# Fitting an antibody to a DnaJ domain protein

The surface covered by this antibody was mostly helical, a mix of hydrophobic and charged side chains. It belonged to the heat shock protein DnaJ domain protein from Pseudobacteroides.

Target sequence: MGNEELNLMLEKLTKLRDQLVKLNEKTGALDRARGMREEILKVGWKGIMEKYHPDVNTQDPAANELFKMYKFVYEDMKKKMMDM

Starting antibody Fv: VH: EVKLHQSGAELVNPGASVKISCKAPGYDITGKFIEWVKQRPGHGLEWIGEIFPVIGLTNYNEKFKDKATFTADTSSNTAYMQLSSLTSDDSAVYYCAKSRYLYWGQGTTVTVSS VL: DIELTQSPSSMYASLGERVTITCKASQDVYYGLNWFQQKPGKSPKTLIYHADELKDGVPSRFSGSGSGQDYSLIISSLEFEDMGIYYCLQNFLTPETFGGGTKLELK

Predicted starting complex, target first:
Amino acid sequence: MGNEELNLMLEKLTKLRDQLVKLNEKTGALDRARGMREEILKVGWKGIMEKYHPDVNTQDPAANELFKMYKFVYEDMKKKMMDM
Amino acid sequence: EVKLHQSGAELVNPGASVKISCKAPGYDITGKFIEWVKQRPGHGLEWIGEIFPVIGLTNYNEKFKDKATFTADTSSNTAYMQLSSLTSDDSAVYYCAKSRYLYWGQGTTVTVSS
Amino acid sequence: DIELTQSPSSMYASLGERVTITCKASQDVYYGLNWFQQKPGKSPKTLIYHADELKDGVPSRFSGSGSGQDYSLIISSLEFEDMGIYYCLQNFLTPETFGGGTKLELK
Repeated sequence: MGNEELNLMLEKLTKLRDQLVKLNEKTGALDRARGMREEILKVGWKGIMEKYHPDVNTQDPAANELFKMYKFVYEDMKKKMMDM
Repeated sequence: EVKLHQSGAELVNPGASVKISCKAPGYDITGKFIEWVKQRPGHGLEWIGEIFPVIGLTNYNEKFKDKATFTADTSSNTAYMQLSSLTSDDSAVYYCAKSRYLYWGQGTTVTVSS
Repeated sequence: DIELTQSPSSMYASLGERVTITCKASQDVYYGLNWFQQKPGKSPKTLIYHADELKDGVPSRFSGSGSGQDYSLIISSLEFEDMGIYYCLQNFLTPETFGGGTKLELK
């Protein structure tokens, strides 16, 4: 196997790895959003506030970002429900 | 079992005010929505409004916005509803409820004398 | 405001009978529909939340169903202790609103 063939193979493998990382990141975000949607449907927005509002979760340094994600998902759900 | 304790029955004159308390001994209510509900004989149930004590968020039914005022004392883990300018139409049983109605108080009867 | 219309307003039923109580909303409430039982002199007791979720400790003969504007409470086999008044509540939008109630009496 020549050095040129090996370099082309390594280049292809690197490109495939990068594509798999991007797909996994997108898939993980979609799975998380679906989970949040399911939870909002189960407990309602007030239930989400009781669990995740930053002033209820003062010990969690990620509380603000998590609550923002729930709020984004909730507003998207409301928009889609209103269009039905 | 979680129980909400409300203050006792009130017999009051027209034009007076009353303040009803609601707390759950042993359980924190500051991070929970507290709902207030009115029940008159023959009139079913009416939502008065709610408070989320940790941030002081209140939502009132427009029908009761000039009648009811919600407060909470986070240090005593107690929610309050004050009813003002009482008339005979305010004679009712008043309930508090917690966690989207999964837990109810025992009720507080308010009787406004004529 | 979202109006809830319960049917029937009262009914008689026999022990062991299947009982169905309906609650119709004036607009979609998206499973934000709850069911309560109230006995004379007592506070309401939650039976069903989120349209079809049975509260822990409530007998399995109770169930809820429905979507959109149309919801039902079902008692699969009526027992003596099931007598009382049943209410629906929508908590989808403020102001939250209750149905007018359904009085269930033994035949």

Residues were numbered sequentially along each chain. Structures and outcomes alike were computed rather than measured, with each effect taken from a comparison of how predicted interfaces scored.

## 1. Heavy 33 and light 30

The first variant swapped heavy Phe33 to Thr and light Tyr30 to Leu, and was inferior to the start by the score. Both swaps removed aromatic rings, but neither antibody could be placed reliably on the target, so contacts offered no explanation.

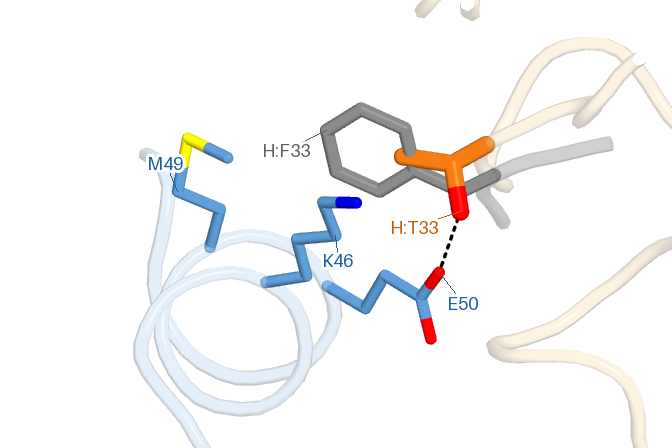
Heavy Phe33 (gray) to Thr (orange), with target Lys46, Met49 and Glu50 in blue. These views use one predicted model apiece and draw its polar contacts as dashes; the discussion ignores those that don't recur across predictions.

## 2. Heavy 54 and 99

With heavy Val54 to Ser and heavy Ser99 to Lys, the modelled interface deteriorated. CDR-H2 lost hydrophobic surface and CDR-H3 gained a positive charge, while the docking remained too uncertain to interpret.

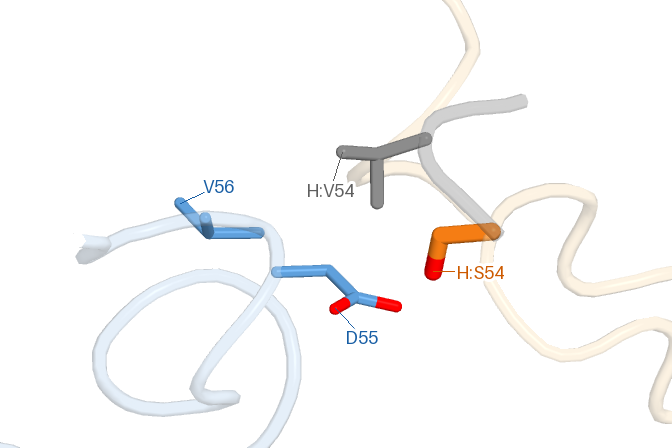
Heavy Val54 to Ser, with target Asp55 and Val56.

## 3. Heavy 33 and 100

Heavy Phe33 to Arg, paired with heavy Arg100 to Leu, was inferior by the score. In effect, a positive charge moved from CDR-H3 to CDR-H1, and still no dependable placement emerged.

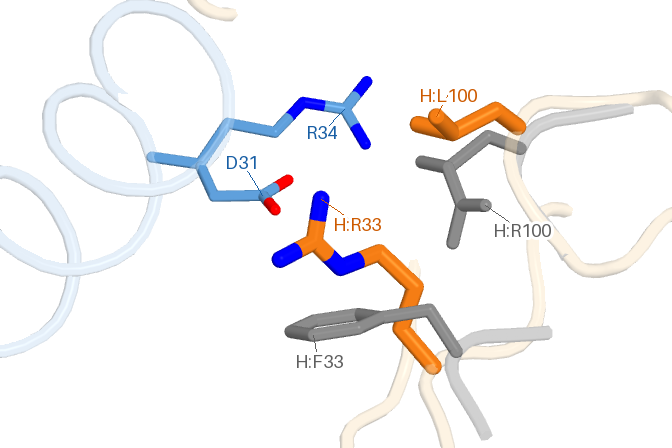
Heavy Phe33 to Arg and Arg100 to Leu, with target Asp31 and Arg34, the old binder overlaid on the new pose.

## 4. Heavy 55 and 100

Next came heavy Ile55 to Ala and heavy Arg100 to Gln, and the modelled interface improved. A credible pose appeared, with heavy Ala55 grazing target His53 and Asp55, and heavy Gln100 brushing target Val43, Lys46, Gly47 and Glu50. Removing arginine may have eased repulsion from that lysine, though trimming isoleucine could also have helped. This became the best design so far.

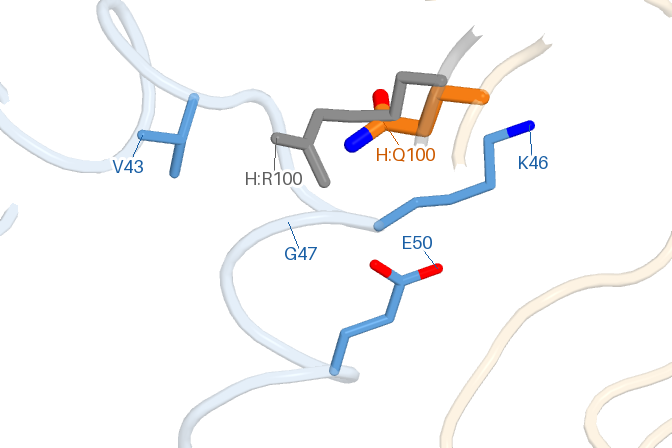
Heavy Arg100 to Gln, with target Val43, Lys46, Gly47 and Glu50.

## 5. Heavy 52 and 54

Swapping heavy Phe52 to Trp and heavy Val54 to Lys gave a variant far inferior by the score. In CDR-H2, the phenylalanine had rested against target Met49, Glu50 and His53, and the valine against target Asp55. The pose now became uncertain, perhaps because the larger side chains did not fit, despite lysine's complementary charge.

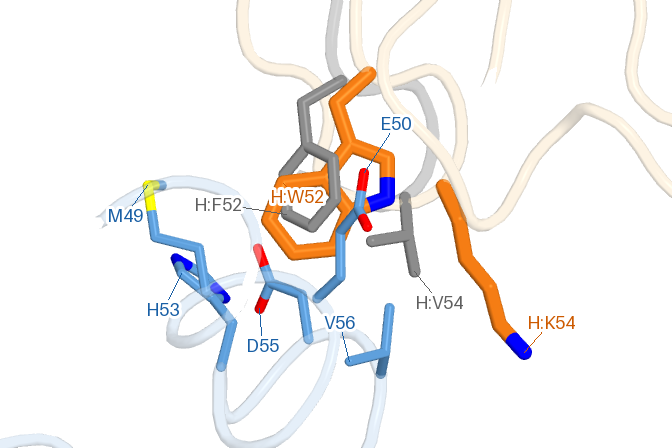
Heavy Phe52 to Trp and Val54 to Lys, with target Met49, Glu50, His53 and Asp55.

## 6. Heavy 33 and light 30

After heavy Phe33 to Glu and light Tyr30 to Arg, the modelled interface deteriorated sharply. Heavy Phe33 had lain across target Lys46, Met49 and Glu50, and light Tyr30 against target Leu41 and Met81. Charged side chains probably replaced that packing poorly, and reliable docking was lost.

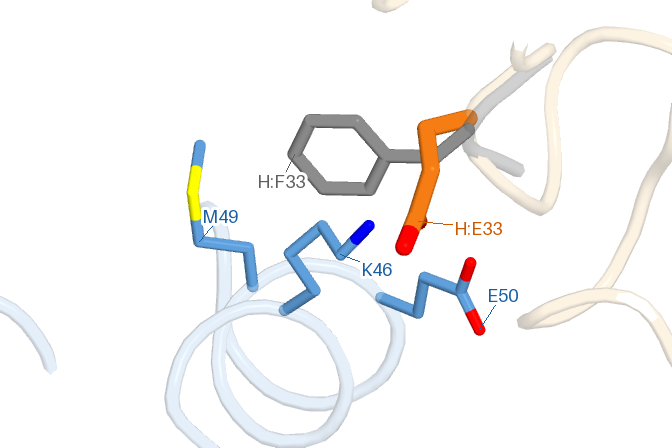
Heavy Phe33 to Glu, overlaid on the earlier pose, with target Lys46, Met49 and Glu50.

## 7. Heavy 52 and 55

Heavy Phe52 to Gly with heavy Ala55 to Arg proved greatly inferior by the score. Glycine removed the ring beside target Met49 and His53, while arginine added bulk where alanine had made only glancing contact. Either could explain why the antibody no longer settled convincingly.

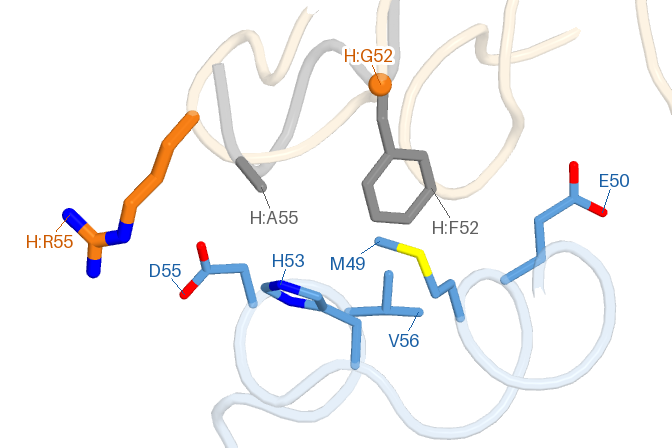
Heavy Phe52 to Gly and Ala55 to Arg, overlaid on the earlier pose, with target Met49, His53 and Asp55.

## 8. Heavy 33

On its own, heavy Phe33 to Arg made the modelled interface deteriorate severely. The phenylalanine had combined ring packing with a backbone hydrogen bond to target Glu50, and arginine left no trustworthy pose. A flexible, positive side chain seemed a poor substitute for a flat ring beside target Lys46.

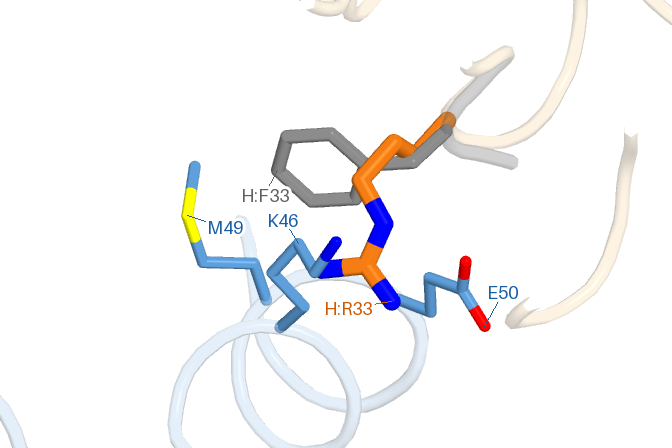
Heavy Phe33 to Arg, overlaid on the earlier pose, with target Lys46, Met49 and Glu50.

## 9. Heavy 31 and light 50

The variant carrying heavy Gly31 to Ala and light His50 to Leu was inferior by the score. The glycine had skimmed target Glu50 and Val56. The histidine had hydrogen-bonded to the backbone of target Lys42, which a leucine side chain cannot do, one possible reason the placement became doubtful.

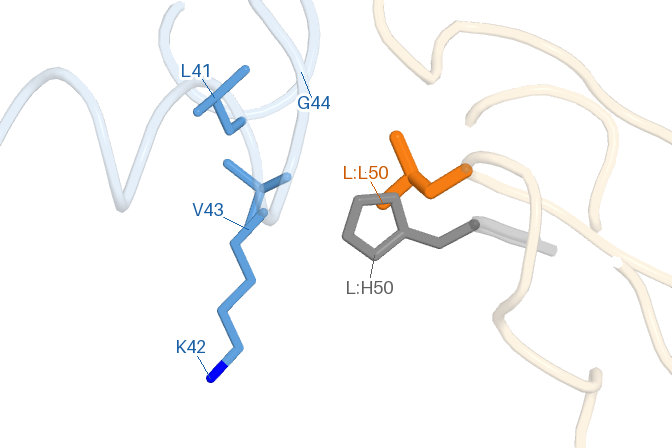
Light His50 to Leu, with target Leu41, Lys42 and Val43.

## 10. Heavy 35 and 100

Heavy Glu35 to Asp and heavy Gln100 to Asn together improved the modelled interface. Each shortened a side chain by one carbon. Heavy Asp35 kept the salt bridge to target Lys46, while heavy Asn100 only grazed target Glu50.

Elsewhere, light Gln27, Tyr30 and Tyr31 gained packing against target Met81, Met77 and Leu41, respectively, suggesting that the antibody had settled differently. Both swaps were carried forward.

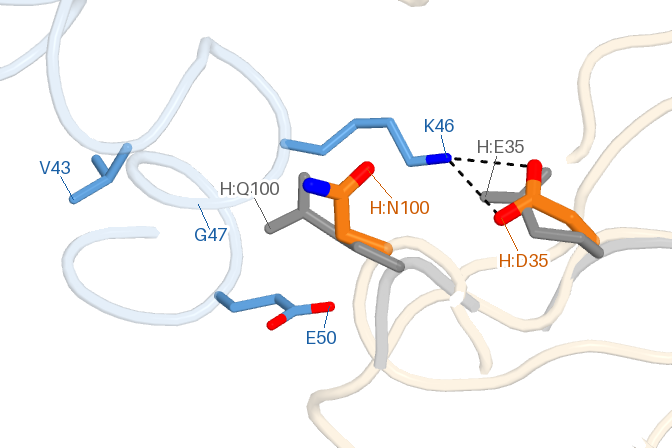
Heavy Glu35 to Asp and Gln100 to Asn, with target Val43, Lys46 and Glu50.

## 11. Heavy 33 and 99

Combining heavy Phe33 to Glu with heavy Ser99 to Gly was far inferior by the score. No reliable pose survived. The serine had scarcely reached target Glu50, so losing the ring over target Lys46 and Met49 seemed the likelier cause, although glycine may also have loosened CDR-H3.

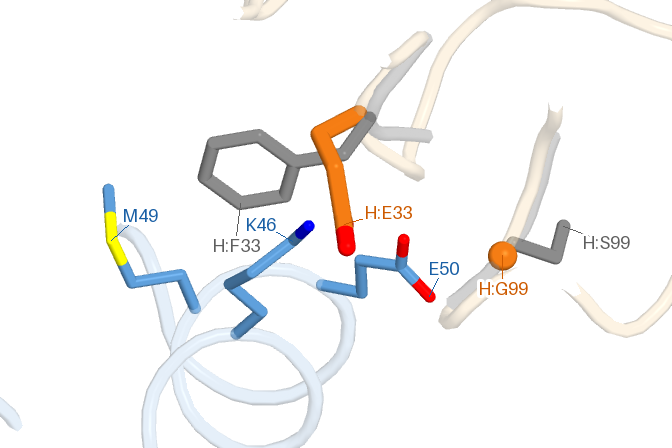
Heavy Phe33 to Glu and Ser99 to Gly, overlaid on the earlier pose, with target Lys46, Met49 and Glu50.

## 12. Heavy 35 and light 50

With heavy Asp35 to Tyr and light His50 to Glu, the modelled interface deteriorated steeply. Tyrosine touched target Lys46 but could not form the salt bridge. Light Glu50 still met target Lys42, yet lost the histidine's hydrogen bonds to the backbone of target Lys42 and Val43. Either polar loss may have mattered.

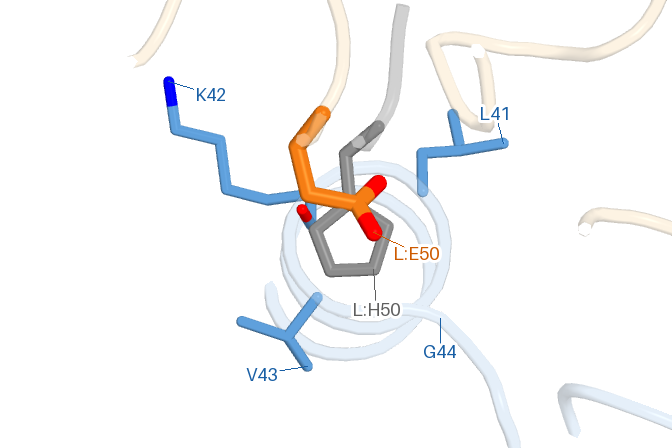
Light His50 to Glu, with target Leu41, Lys42 and Val43.

## 13. Light 31 and 92

Light Tyr31 to Phe and light Phe92 to Tyr left the score essentially unchanged. Light Phe31 added contact with target Lys42, which also gained a salt bridge to light Glu53. Light Tyr92 stayed against target Met81 but lost target Tyr74 and Lys78. Gains and losses apparently cancelled, and neither swap was kept.

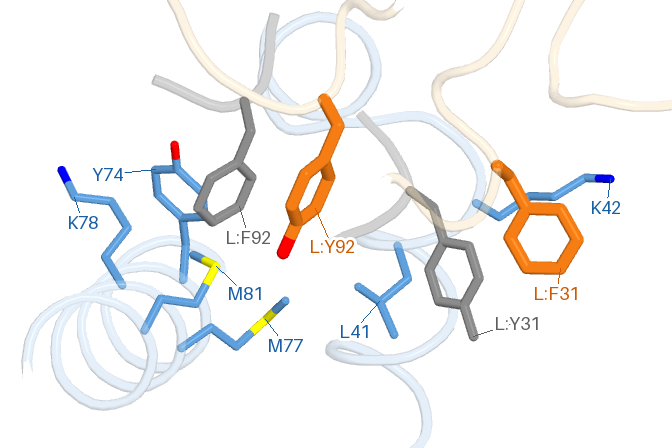
Light Tyr31 to Phe and Phe92 to Tyr, with target Leu41, Lys42, Tyr74 and Met81.

## 14. Heavy 50

The single swap of heavy Glu50 to Asp was superior by the score. Both acids formed a salt bridge with target Lys46, so the contacts alone did not explain the gain. Perhaps the shorter side chain positioned its charge better. The aspartate joined the best design so far.

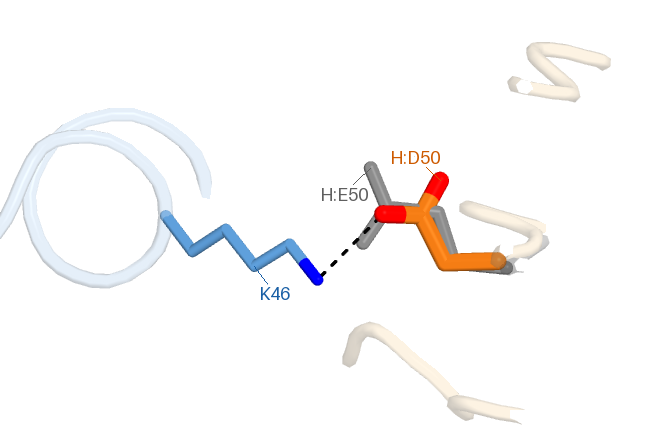
Heavy Glu50 to Asp, with target Lys46.

## 15. Heavy 52 and light 30

Following heavy Phe52 to Tyr and light Tyr30 to Met, the modelled interface deteriorated. Heavy Tyr52 preserved the ring's packing and added a hydrogen bond to the backbone of target Met49, while light Met30 still met target Leu41 and Met81. The contacts left the decline unexplained.

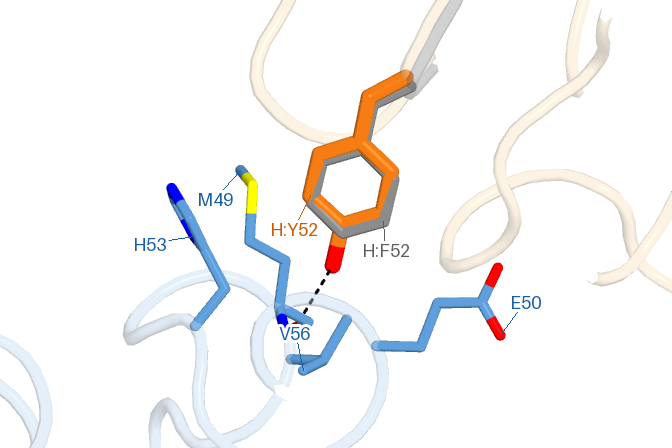
Heavy Phe52 to Tyr, with target Met49, Glu50 and His53.

## 16. Heavy 29 and 100

Heavy Ile29 to Phe plus heavy Asn100 to Gln was superior by the score, and both were retained. The asparagine had by now lost steady contact, whereas the longer glutamine reached target Lys46. Heavy position 29 made no consistent target contact before or after, but might have shaped CDR-H1, so the credit could not be assigned.

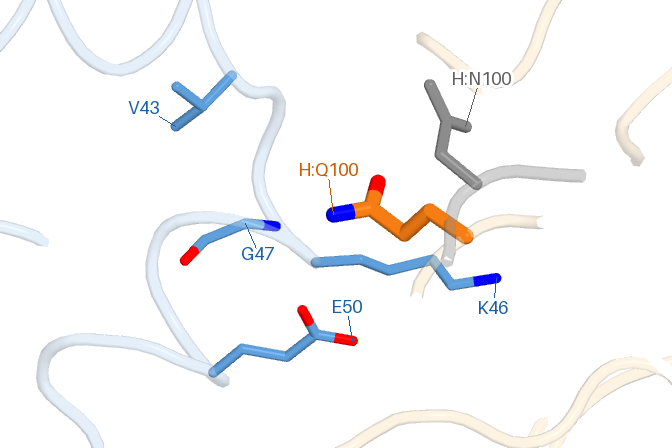
Heavy Asn100 to Gln, with target Val43, Lys46 and Glu50.

## 17. Heavy 50 and light 31

Under heavy Asp50 to Gln and light Tyr31 to Arg, the modelled interface deteriorated greatly. Neutral glutamine gave up the salt bridge to target Lys46. Where tyrosine had covered target Leu41 and Lys42, arginine merely brushed the leucine, and light Glu53 lost its bridge to target Lys42. New backbone hydrogen bonds from light His50 apparently could not compensate.

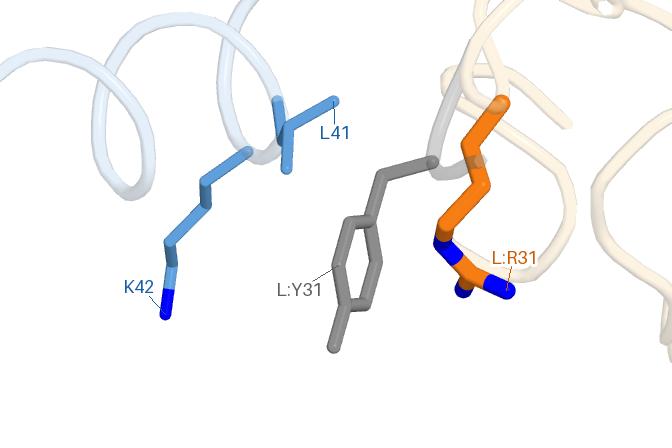
Light Tyr31 to Arg, with target Leu41 and Lys42.

## 18. Heavy 54

Heavy Val54 to Tyr, alone, was far inferior by the score. Both residues lay against target Asp55, so the contacts gave no clear reason. The site may simply have suited a compact side chain.

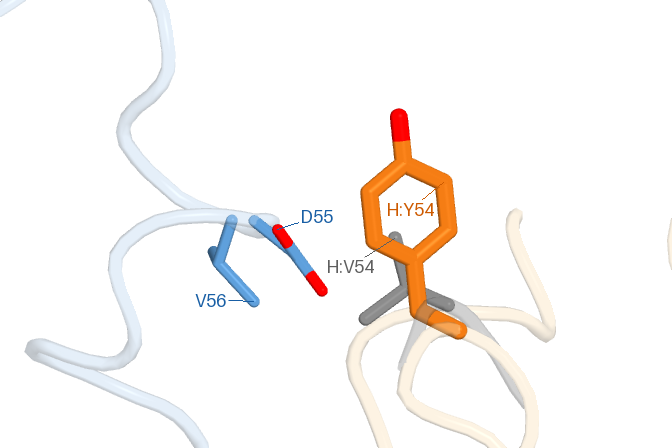
Heavy Val54 to Tyr, with target Asp55 and Val56.

## What the predictions favored

The overall best was variant 16, far superior to the start by the score, with a moderately confident predicted interface. It carried heavy Ile29 to Phe, Glu35 to Asp, Glu50 to Asp, Ile55 to Ala and Arg100 to Gln, with the light chain unchanged.

Final sequences: VH: EVKLHQSGAELVNPGASVKISCKAPGYDFTGKFIDWVKQRPGHGLEWIGDIFPVAGLTNYNEKFKDKATFTADTSSNTAYMQLSSLTSDDSAVYYCAKSQYLYWGQGTTVTVSS VL: DIELTQSPSSMYASLGERVTITCKASQDVYYGLNWFQQKPGKSPKTLIYHADELKDGVPSRFSGSGSGQDYSLIISSLEFEDMGIYYCLQNFLTPETFGGGTKLELK

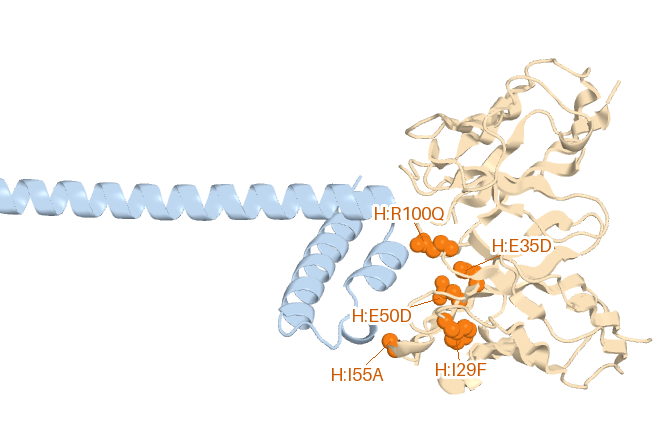
The final complex, with the target pale blue, the binder pale orange and side chains that differ from the start as orange spheres.

The predictions favored short acids around target Lys46. Heavy Asp35 and Asp50 formed salt bridges to it, joined by the untested light Glu96, with neutral heavy Gln100 alongside. Next to these, they favored phenyl rings at heavy 33 and 52 over target Met49 and Glu50, and compact residues at heavy 54 and 55.

On the light chain, aromatic residues at 30, 31 and 92 covered target Leu41, while light His50 met target Val43 and light Glu53 paired with target Lys42. Exchanging tyrosine and phenylalanine at light 31 and 92 together was tolerated.

The clearest things to avoid, each tested alone, were arginine at heavy 33 and tyrosine at heavy 54. From paired swaps, the predictions also argued against replacing light His50, exchanging interface rings for charges, or removing the acids that surrounded target Lys46.